A leucine lies on a helical face of a DUF2059 domain-containing protein from Flavobacterium, with a proline and a serine beside it and a glutamate and several lysines nearby. This protein is our target, and the binder is a nanobody. Every structure and outcome here is computed, and none has been measured in an experiment.

Target: MKKKLLIMSMLFGVFSFSNAQSIGDLTKSANSTASKAASAATNSFDVAGIANQVMGLLSPKLKLSESQKPLVNSLVNELLNKKKNILPTAVSDKAGYASKMTAIRDLFPAKMKKIIKPEQYTALLGLLPKSASSPSVLTKMLY

Starting nanobody: QVQLQESGGGLVQPGGSLRLSCAASGTISSSWALGWYRQAPGKERELVASIFRSGSTWYAESVEGRFTISRDNVKNTLYLQMNSLKPEDTAMYYCRDFDSDSWGQGTQVTVSS

Computed backbone of the complex, before any changes:
């Protein structure tokens, strides 16, 4: 990135200054657009709404008991809040975002295993989305 | 690793009250869920009350209206206030931190005339 600005020096008398200013302006515009997009994605991330959708899937599919439902709901809300805190980095640090979301994807079944019975855990594993393109509501929490 | 220690159990008459405490060696204020379980002789442990990071609570039907779970984040302690106690409340009571998956050693509650 930085080397490209230096390489343009020969084409580049006053034009190099104009290009550097234009490149600087494009960089500022791109960074401002990325920051705006990250802020908008974070602001539109409806933790409560997504939690309700996730519970609407998990409760019947896993046959959650009355004591399990509030525990699973609390865990789901916890993980959605963790994702919401990570979302600002989704564009500016794609590798960092991917790493932190992988941790959430590993954490969810591990924590659920401590709340639900083995047969319910087997059912959970069958519901987990395999990629960010999966049509599951769980994709909204895990990707 | 959070270590948990229960206290406040004892012998009480039906209709009486007890307050159980669960002292934690580490912070419990950041845990997404804390709870009280009980286990009567020959029975499985059952969750009777939970408190969540939001401050919301859940109670088993058998104790609702009689038991109150709370926490003191300054003292790092979880509580169970047990009122209108019945003989069927007789059990070993355990606290649990769901975040660290830690259990206490238990405190005995016996409700008997």
């Amino acid at each position: 990135m930085k080397k490209k600005l230096l390489i343009m020096s020969m084409l580049f008398g006053v034009f190099s200054f104009s290009n550097a200013q234009s490149i600087g302006d494009l960089t500022k515009s791109a960074n401002s657009t990325a920051s705006k997009a990250a802020s908008a994605a974070t602001n539109s991330f409806d933790v409560a709404g997504i939690a309700n959708q996730v519970m609407g899937l998990l409760s019947p599919k896993l046959k959650l008991s009355e004591s399990q439902k509030p525990l699973v709901n609390s865990l789901v809300n916890e993980l959605l809040n963790k994702k919401k805190n990570i979302l600002p980095t989704a564009v500016s640090d794609k590798a960092g975002y991917a790493s932190k979301m992988t941790a959430i994807r590993d954490l969810f079944p591990a924590k659920m295993k401590k709340i639900i019975k083995p047969e319910q855990y087997t059912a959970l594993l069958g519901l987990l989305p395999k990629s960010a393109s999966s049509p599951s509501v769980l994709t909204k929490m895990l990707y | 690793q959070v270590q948990l220690q229960e206290s406040g159990g004892g012998l009480v008459q039906p209709g009486g009250s007890l307050r159980l405490s669960c002292a934690a060696s580490g912070t419990i204020s950041s845990s997404w869920a804390l709870g009280w379980y009980r286990q009567a002789p020959g029975k499985e442990r059952e969750l009777v009350a939970s408190i969540f990071r939001s401050g919301s609570t859940w109670y088993a039907e058998s104790v609702e209206g009689r038991f109150t779970i709370s926490r003191d984040n300054v003292k790092n302690t979880l509580y169970l206030q047990m009122n209108s106690l019945k003989p069927e409340d007789t059990a070993m009571y355990y606290c649990r931190d769901f975040d660290s998956d830690s259990w206490g050693q238990g405190t005995q509650v016996t409700v008997s005339s």

Numbering runs sequentially along each chain, with no antibody scheme. The leucine is the target's L71, and at the start the binder's W32 (CDR1), L47 (framework), F52 (CDR2) and F98 (CDR3) gather around it. The binder's R53, D99 and D101 form salt bridges with the target's E78, K111 and K114, respectively. Each mutant carries replacements in the binder and is compared with the parent sequence, the best design so far.

Should we expect S50L+F52G+D101W to change binding?

Prediction: yes, for the better. In CDR2, S50 only grazes the target's L71, whereas L50 rests against L71 and S74. G52 gives up nearly all the contact that F52 made. In CDR3, W101 trades the salt bridge to the target's K114 for packing against K114 and I115, and the pose shifts. Added nonpolar contact may outweigh the lost charge pair, though no one replacement can take the credit. This mutant becomes the parent sequence.

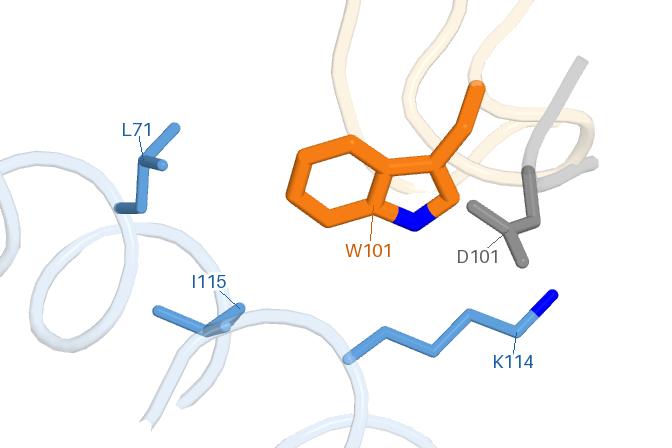
D101W beside the target's L71, K114 and I115, with the old side chain in gray, the new one in orange and target residues in blue. Throughout, dashed lines are the polar contacts of just the one model drawn; a bond that most other predictions lack is treated as absent in the text.

Would the binder do better or worse with W32Y+R53G+W101D?

Prediction: far worse, with no reliable placement on the target. In the parent sequence, W32 touches the target's S74, L75, K111 and I115, R53 lies against E78, and W101 covers K114 and I115. Shrinking them all probably removes too much contact surface.

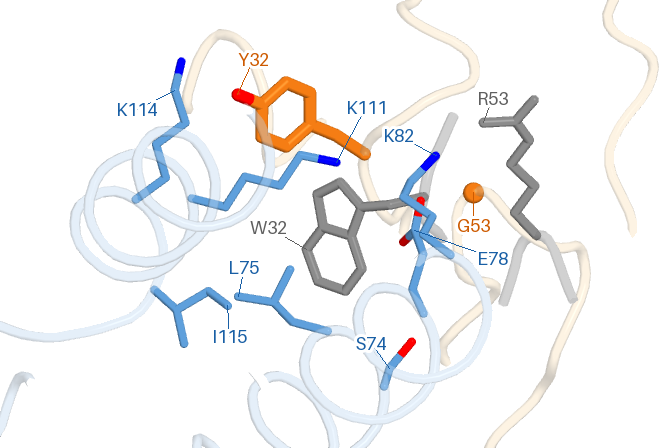
W32Y and R53G with the target's S74, L75, E78, K82, K111, K114 and I115.

Is L50V+R53G+W101F a favourable change?

Prediction: no, strongly unfavourable, and the complex cannot be modelled with confidence. Valine and phenylalanine keep positions 50 and 101 hydrophobic, but may not reach as well to the target's L71 and I115. Glycine also removes the arginine side chain from beside E78, so the cause stays open.

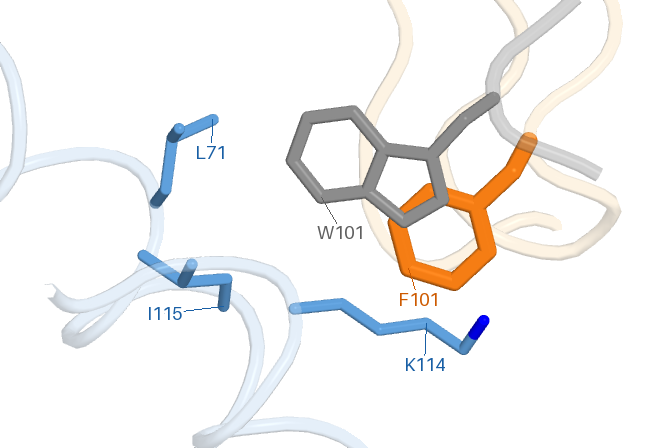
W101F near the target's L71, K114 and I115.

Does W32Y+G52F+R53G make the nanobody bind better?

Prediction: no, it binds much worse, and no convincing pose emerges. The starting design accommodates F52, but with a small serine at 50 and a different pose. The ring may now be crowded near the target's S74, although the changes at 32 and 53 could equally be responsible.

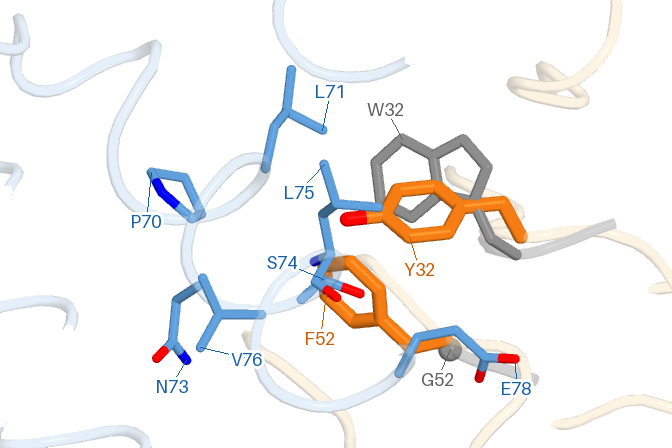
W32Y and G52F, laid onto the parent's pose, near the target's P70, L71, S74, L75 and E78.

Is L50S+D99E+W101D a gain or a loss?

Prediction: seemingly a loss. S50 merely brushes the target's P70 and L71, and D101 recovers the salt bridge to K114 but loses I115. The longer E99 swaps its salt bridge to K111 for a backbone hydrogen bond and comes close to the target's E78, another negative charge. Thinner packing and repulsion are both plausible costs.

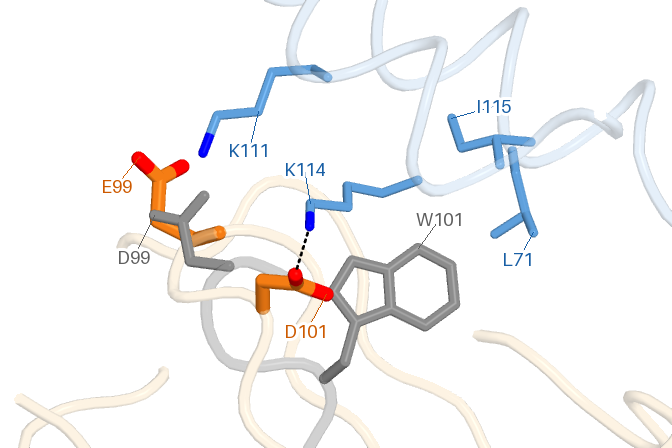
W101D and D99E with the target's L71, K111, K114 and I115.

Will L50Q+S54H+W58I leave binding intact, or change it?

Prediction: change it, greatly for the worse, leaving no dependable pose. Glutamine puts a polar amide where L50 meets the target's L71, and isoleucine replaces the broad ring resting on P70. Histidine takes the place of S54, which hydrogen bonds to the target's E78 and N81. Any of these CDR2 changes could contribute.

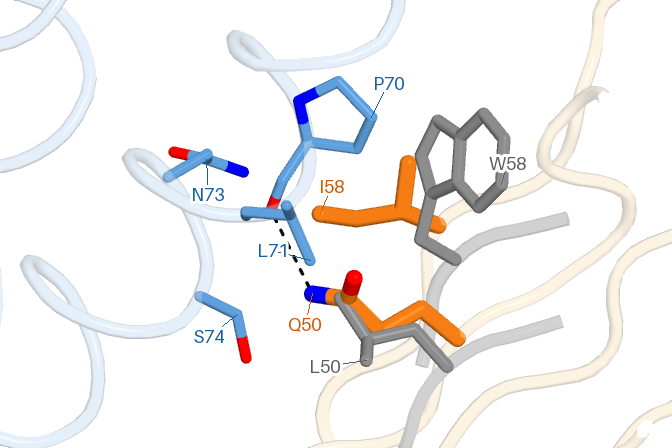
L50Q and W58I beside the target's P70, L71, N73 and S74.

Is binding better or worse after F98G?

Prediction: much worse, and the binder no longer settles on the target. This replacement comes alone, so the effect belongs to position 98. Its phenyl ring lies against the target's L71, and glycine presumably leaves that leucine less covered while loosening CDR3.

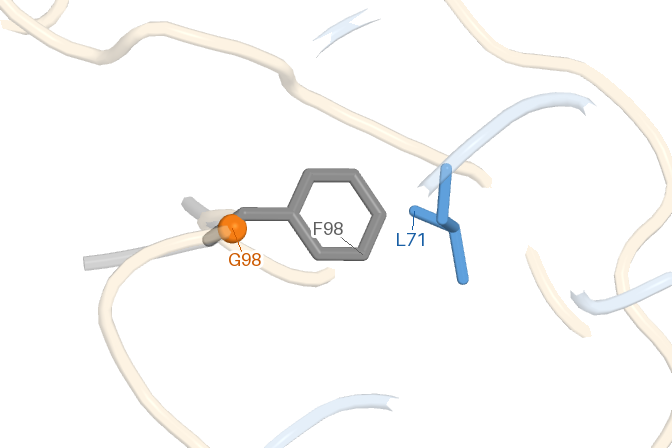
F98G next to the target's L71.

Could W32H+L50K+F98I be a favourable combination?

Prediction: no, it is heavily unfavourable and yields no trustworthy complex. Histidine is smaller and more polar than the tryptophan on the target's L75 and I115. Lysine brings a charge toward L71, while isoleucine removes the ring that meets it from CDR3. Together they probably spoil the hydrophobic centre of the interface.

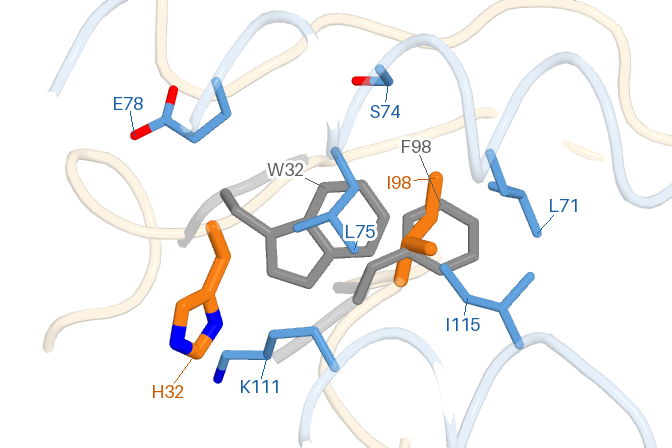
W32H and F98I, laid onto the parent's pose, with the target's L71, S74, L75, E78, K111 and I115.

Does L50I improve binding?

Prediction: yes, binding goes up. Isoleucine keeps the leucine's contacts with the target's L71 and S74 and adds P70. Nearby, the binder's L47 regains L71, and its S56 forms a hydrogen bond to E78. The two side chains are the same size, so branching closer to the backbone seems simply to fit this surface better. I50 joins G52 and W101 in the new parent sequence.

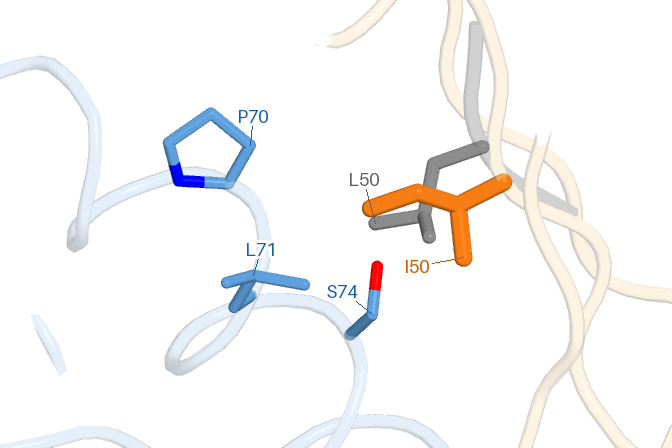
L50I against the target's P70, L71 and S74.

Does L34M+G52F+W101D count as a gain or a loss?

Prediction: seemingly a large loss, with the pose left uncertain. L34, in CDR1, has no consistent contact with the target, so any effect there may be indirect. W101 now reaches the target's L71 as well as K114 and I115, a nonpolar span that aspartate is unlikely to cover. F52 may also crowd its neighbour I50.

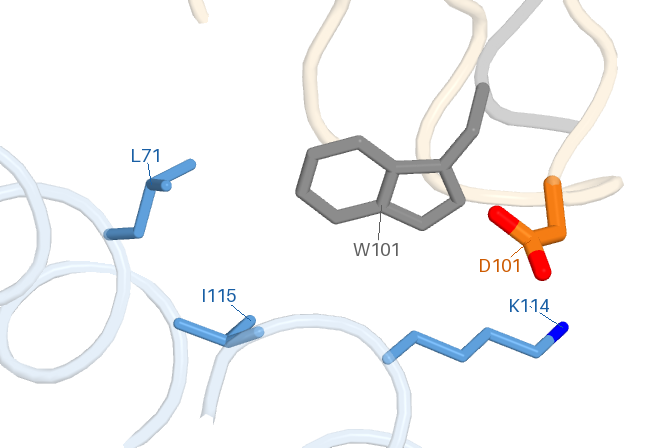
W101D with the target's L71, K114 and I115.

Should we expect W32Y to preserve binding or alter it?

Prediction: alter it, much for the worse, with no credible pose. W32 stretches across the target's S74, L75, E78, K111 and I115. Tyrosine is also aromatic, but its single ring and polar tip apparently fill this space less well. This replacement could also account for much of the loss in the earlier mutants that carry it.

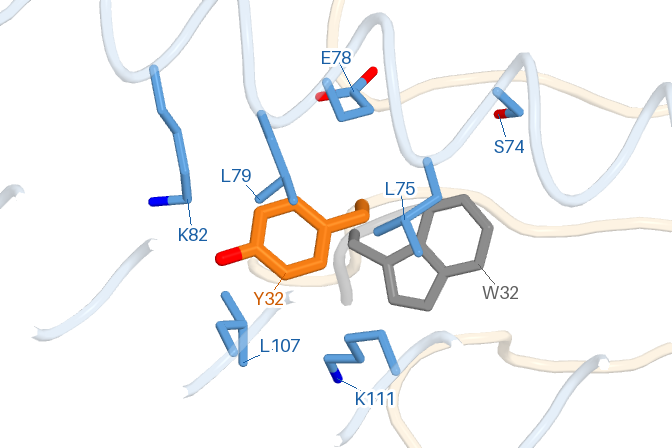
W32Y among the target's S74, L75, E78, L79, K82, L107 and K111.

Would I28T+I50S+W58Y bind better or worse?

Prediction: far worse, and the nanobody's position is unresolved. I28, in CDR1, makes no lasting contact with the target. Serine removes most of the side chain that covers the target's P70, L71 and S74, and tyrosine offers P70 a smaller ring. The lost packing is a likely cause, but the replacements cannot be separated.

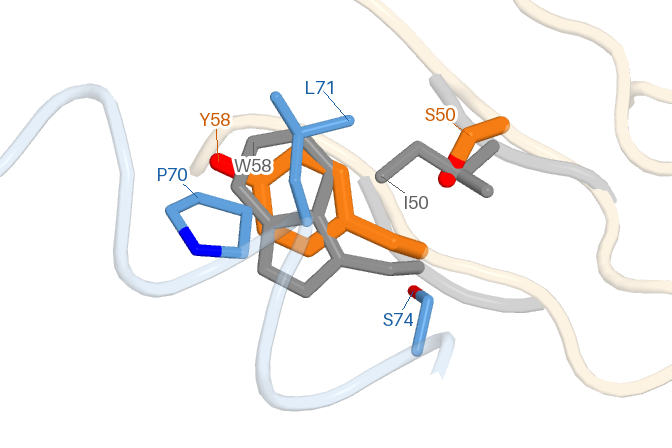
W58Y and I50S, laid onto the parent's pose, beside the target's P70, L71 and S74.

How favourable is I50L+R53E+D99V?

Prediction: very unfavourable, with no well-defined complex. Leucine at 50 served in the previous parent sequence, which points toward the other replacements. Valine cannot make D99's salt bridge to the target's K111. Glutamate at 53 might suit the target's K82, which sits close to the arginine's like charge, but it could be repelled by E78.

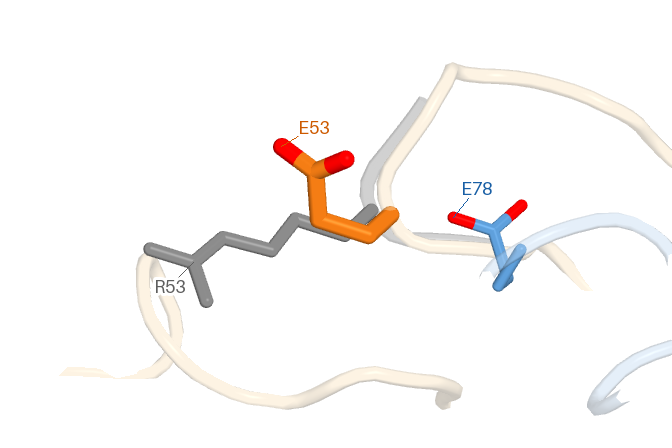
R53E, laid onto the parent's pose, near the target's E78.

Does W32Y+I50S+W101D strengthen binding?

Prediction: no, it binds worse, in a shifted pose. Y32 keeps most of the tryptophan's contacts but loses the target's K111, S50 hardly reaches L71, and D101 gives up L71 and I115. Salt bridges from the binder's R53 to E78 and from D101 to K114 return, as in the starting design. That alternative arrangement may explain why this mutant fares less badly than W32Y alone.

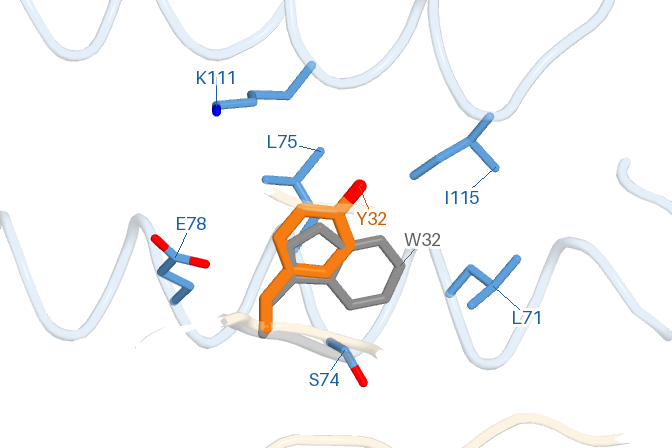
W32Y, with the parent laid onto the mutant's pose, near the target's L71, S74, L75, E78, K111 and I115.

Is G52A+S54H+W58Y a gain or a loss for binding?

Prediction: seemingly a large loss. A52 skims the target's E78 as glycine does, and Y58 still rests on P70. H54 keeps the hydrogen bonds to E78 and N81 and adds packing against N77 and E78. Elsewhere, the binder's L47 loses L71 and its S56 loses the bond to E78, but these modest changes do not explain so large a drop.

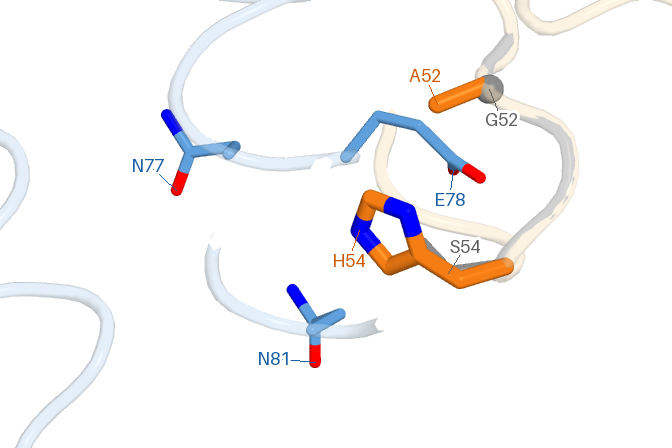
S54H and G52A with the target's N77, E78 and N81.

The best design overall is the L50I mutant, which differs from the start by S50I+F52G+D101W. It is predicted to bind far better than the starting nanobody, with a confidently modelled interface.

Final nanobody: QVQLQESGGGLVQPGGSLRLSCAASGTISSSWALGWYRQAPGKERELVAIIGRSGSTWYAESVEGRFTISRDNVKNTLYLQMNSLKPEDTAMYYCRDFDSWSWGQGTQVTVSS

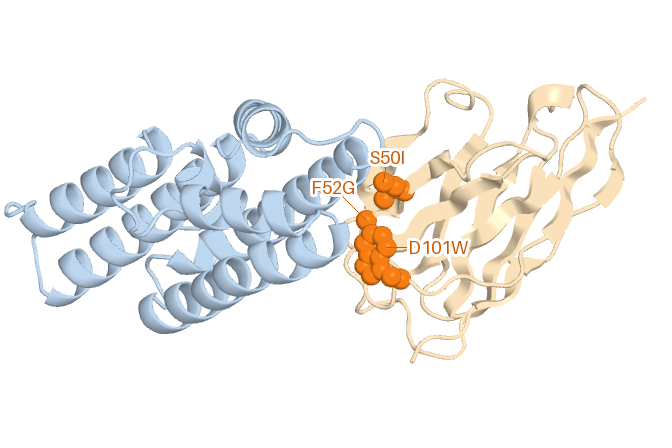
The final complex, with the target in pale blue, the binder in pale orange and the side chains that differ from the start as orange spheres.

For this target, the predictions favor broad hydrophobic cover over P70, L71, L75 and I115. The clearest evidence comes from single replacements in the binder: tryptophan is preferred to tyrosine at 32, phenylalanine to glycine at 98, and isoleucine to leucine at 50. L47 and W58 complete the cover over the target's P70. Tryptophan at 101 and glycine at 52 belong to the favored arrangement too, though neither is tested alone.

Around that centre, the favored design places polar side chains: R53, S54 and S56 by the target's E78, with S54 also reaching N81, and D99 paired with K111. On evidence mostly from combined replacements, the predictions advise against shrinking the aromatic side chains, putting a polar residue at 50, adding bulk at 52 or bringing negative charge toward the target's E78. They also favor the designs that pack against the target's K114 and I115 over those that form a salt bridge with K114.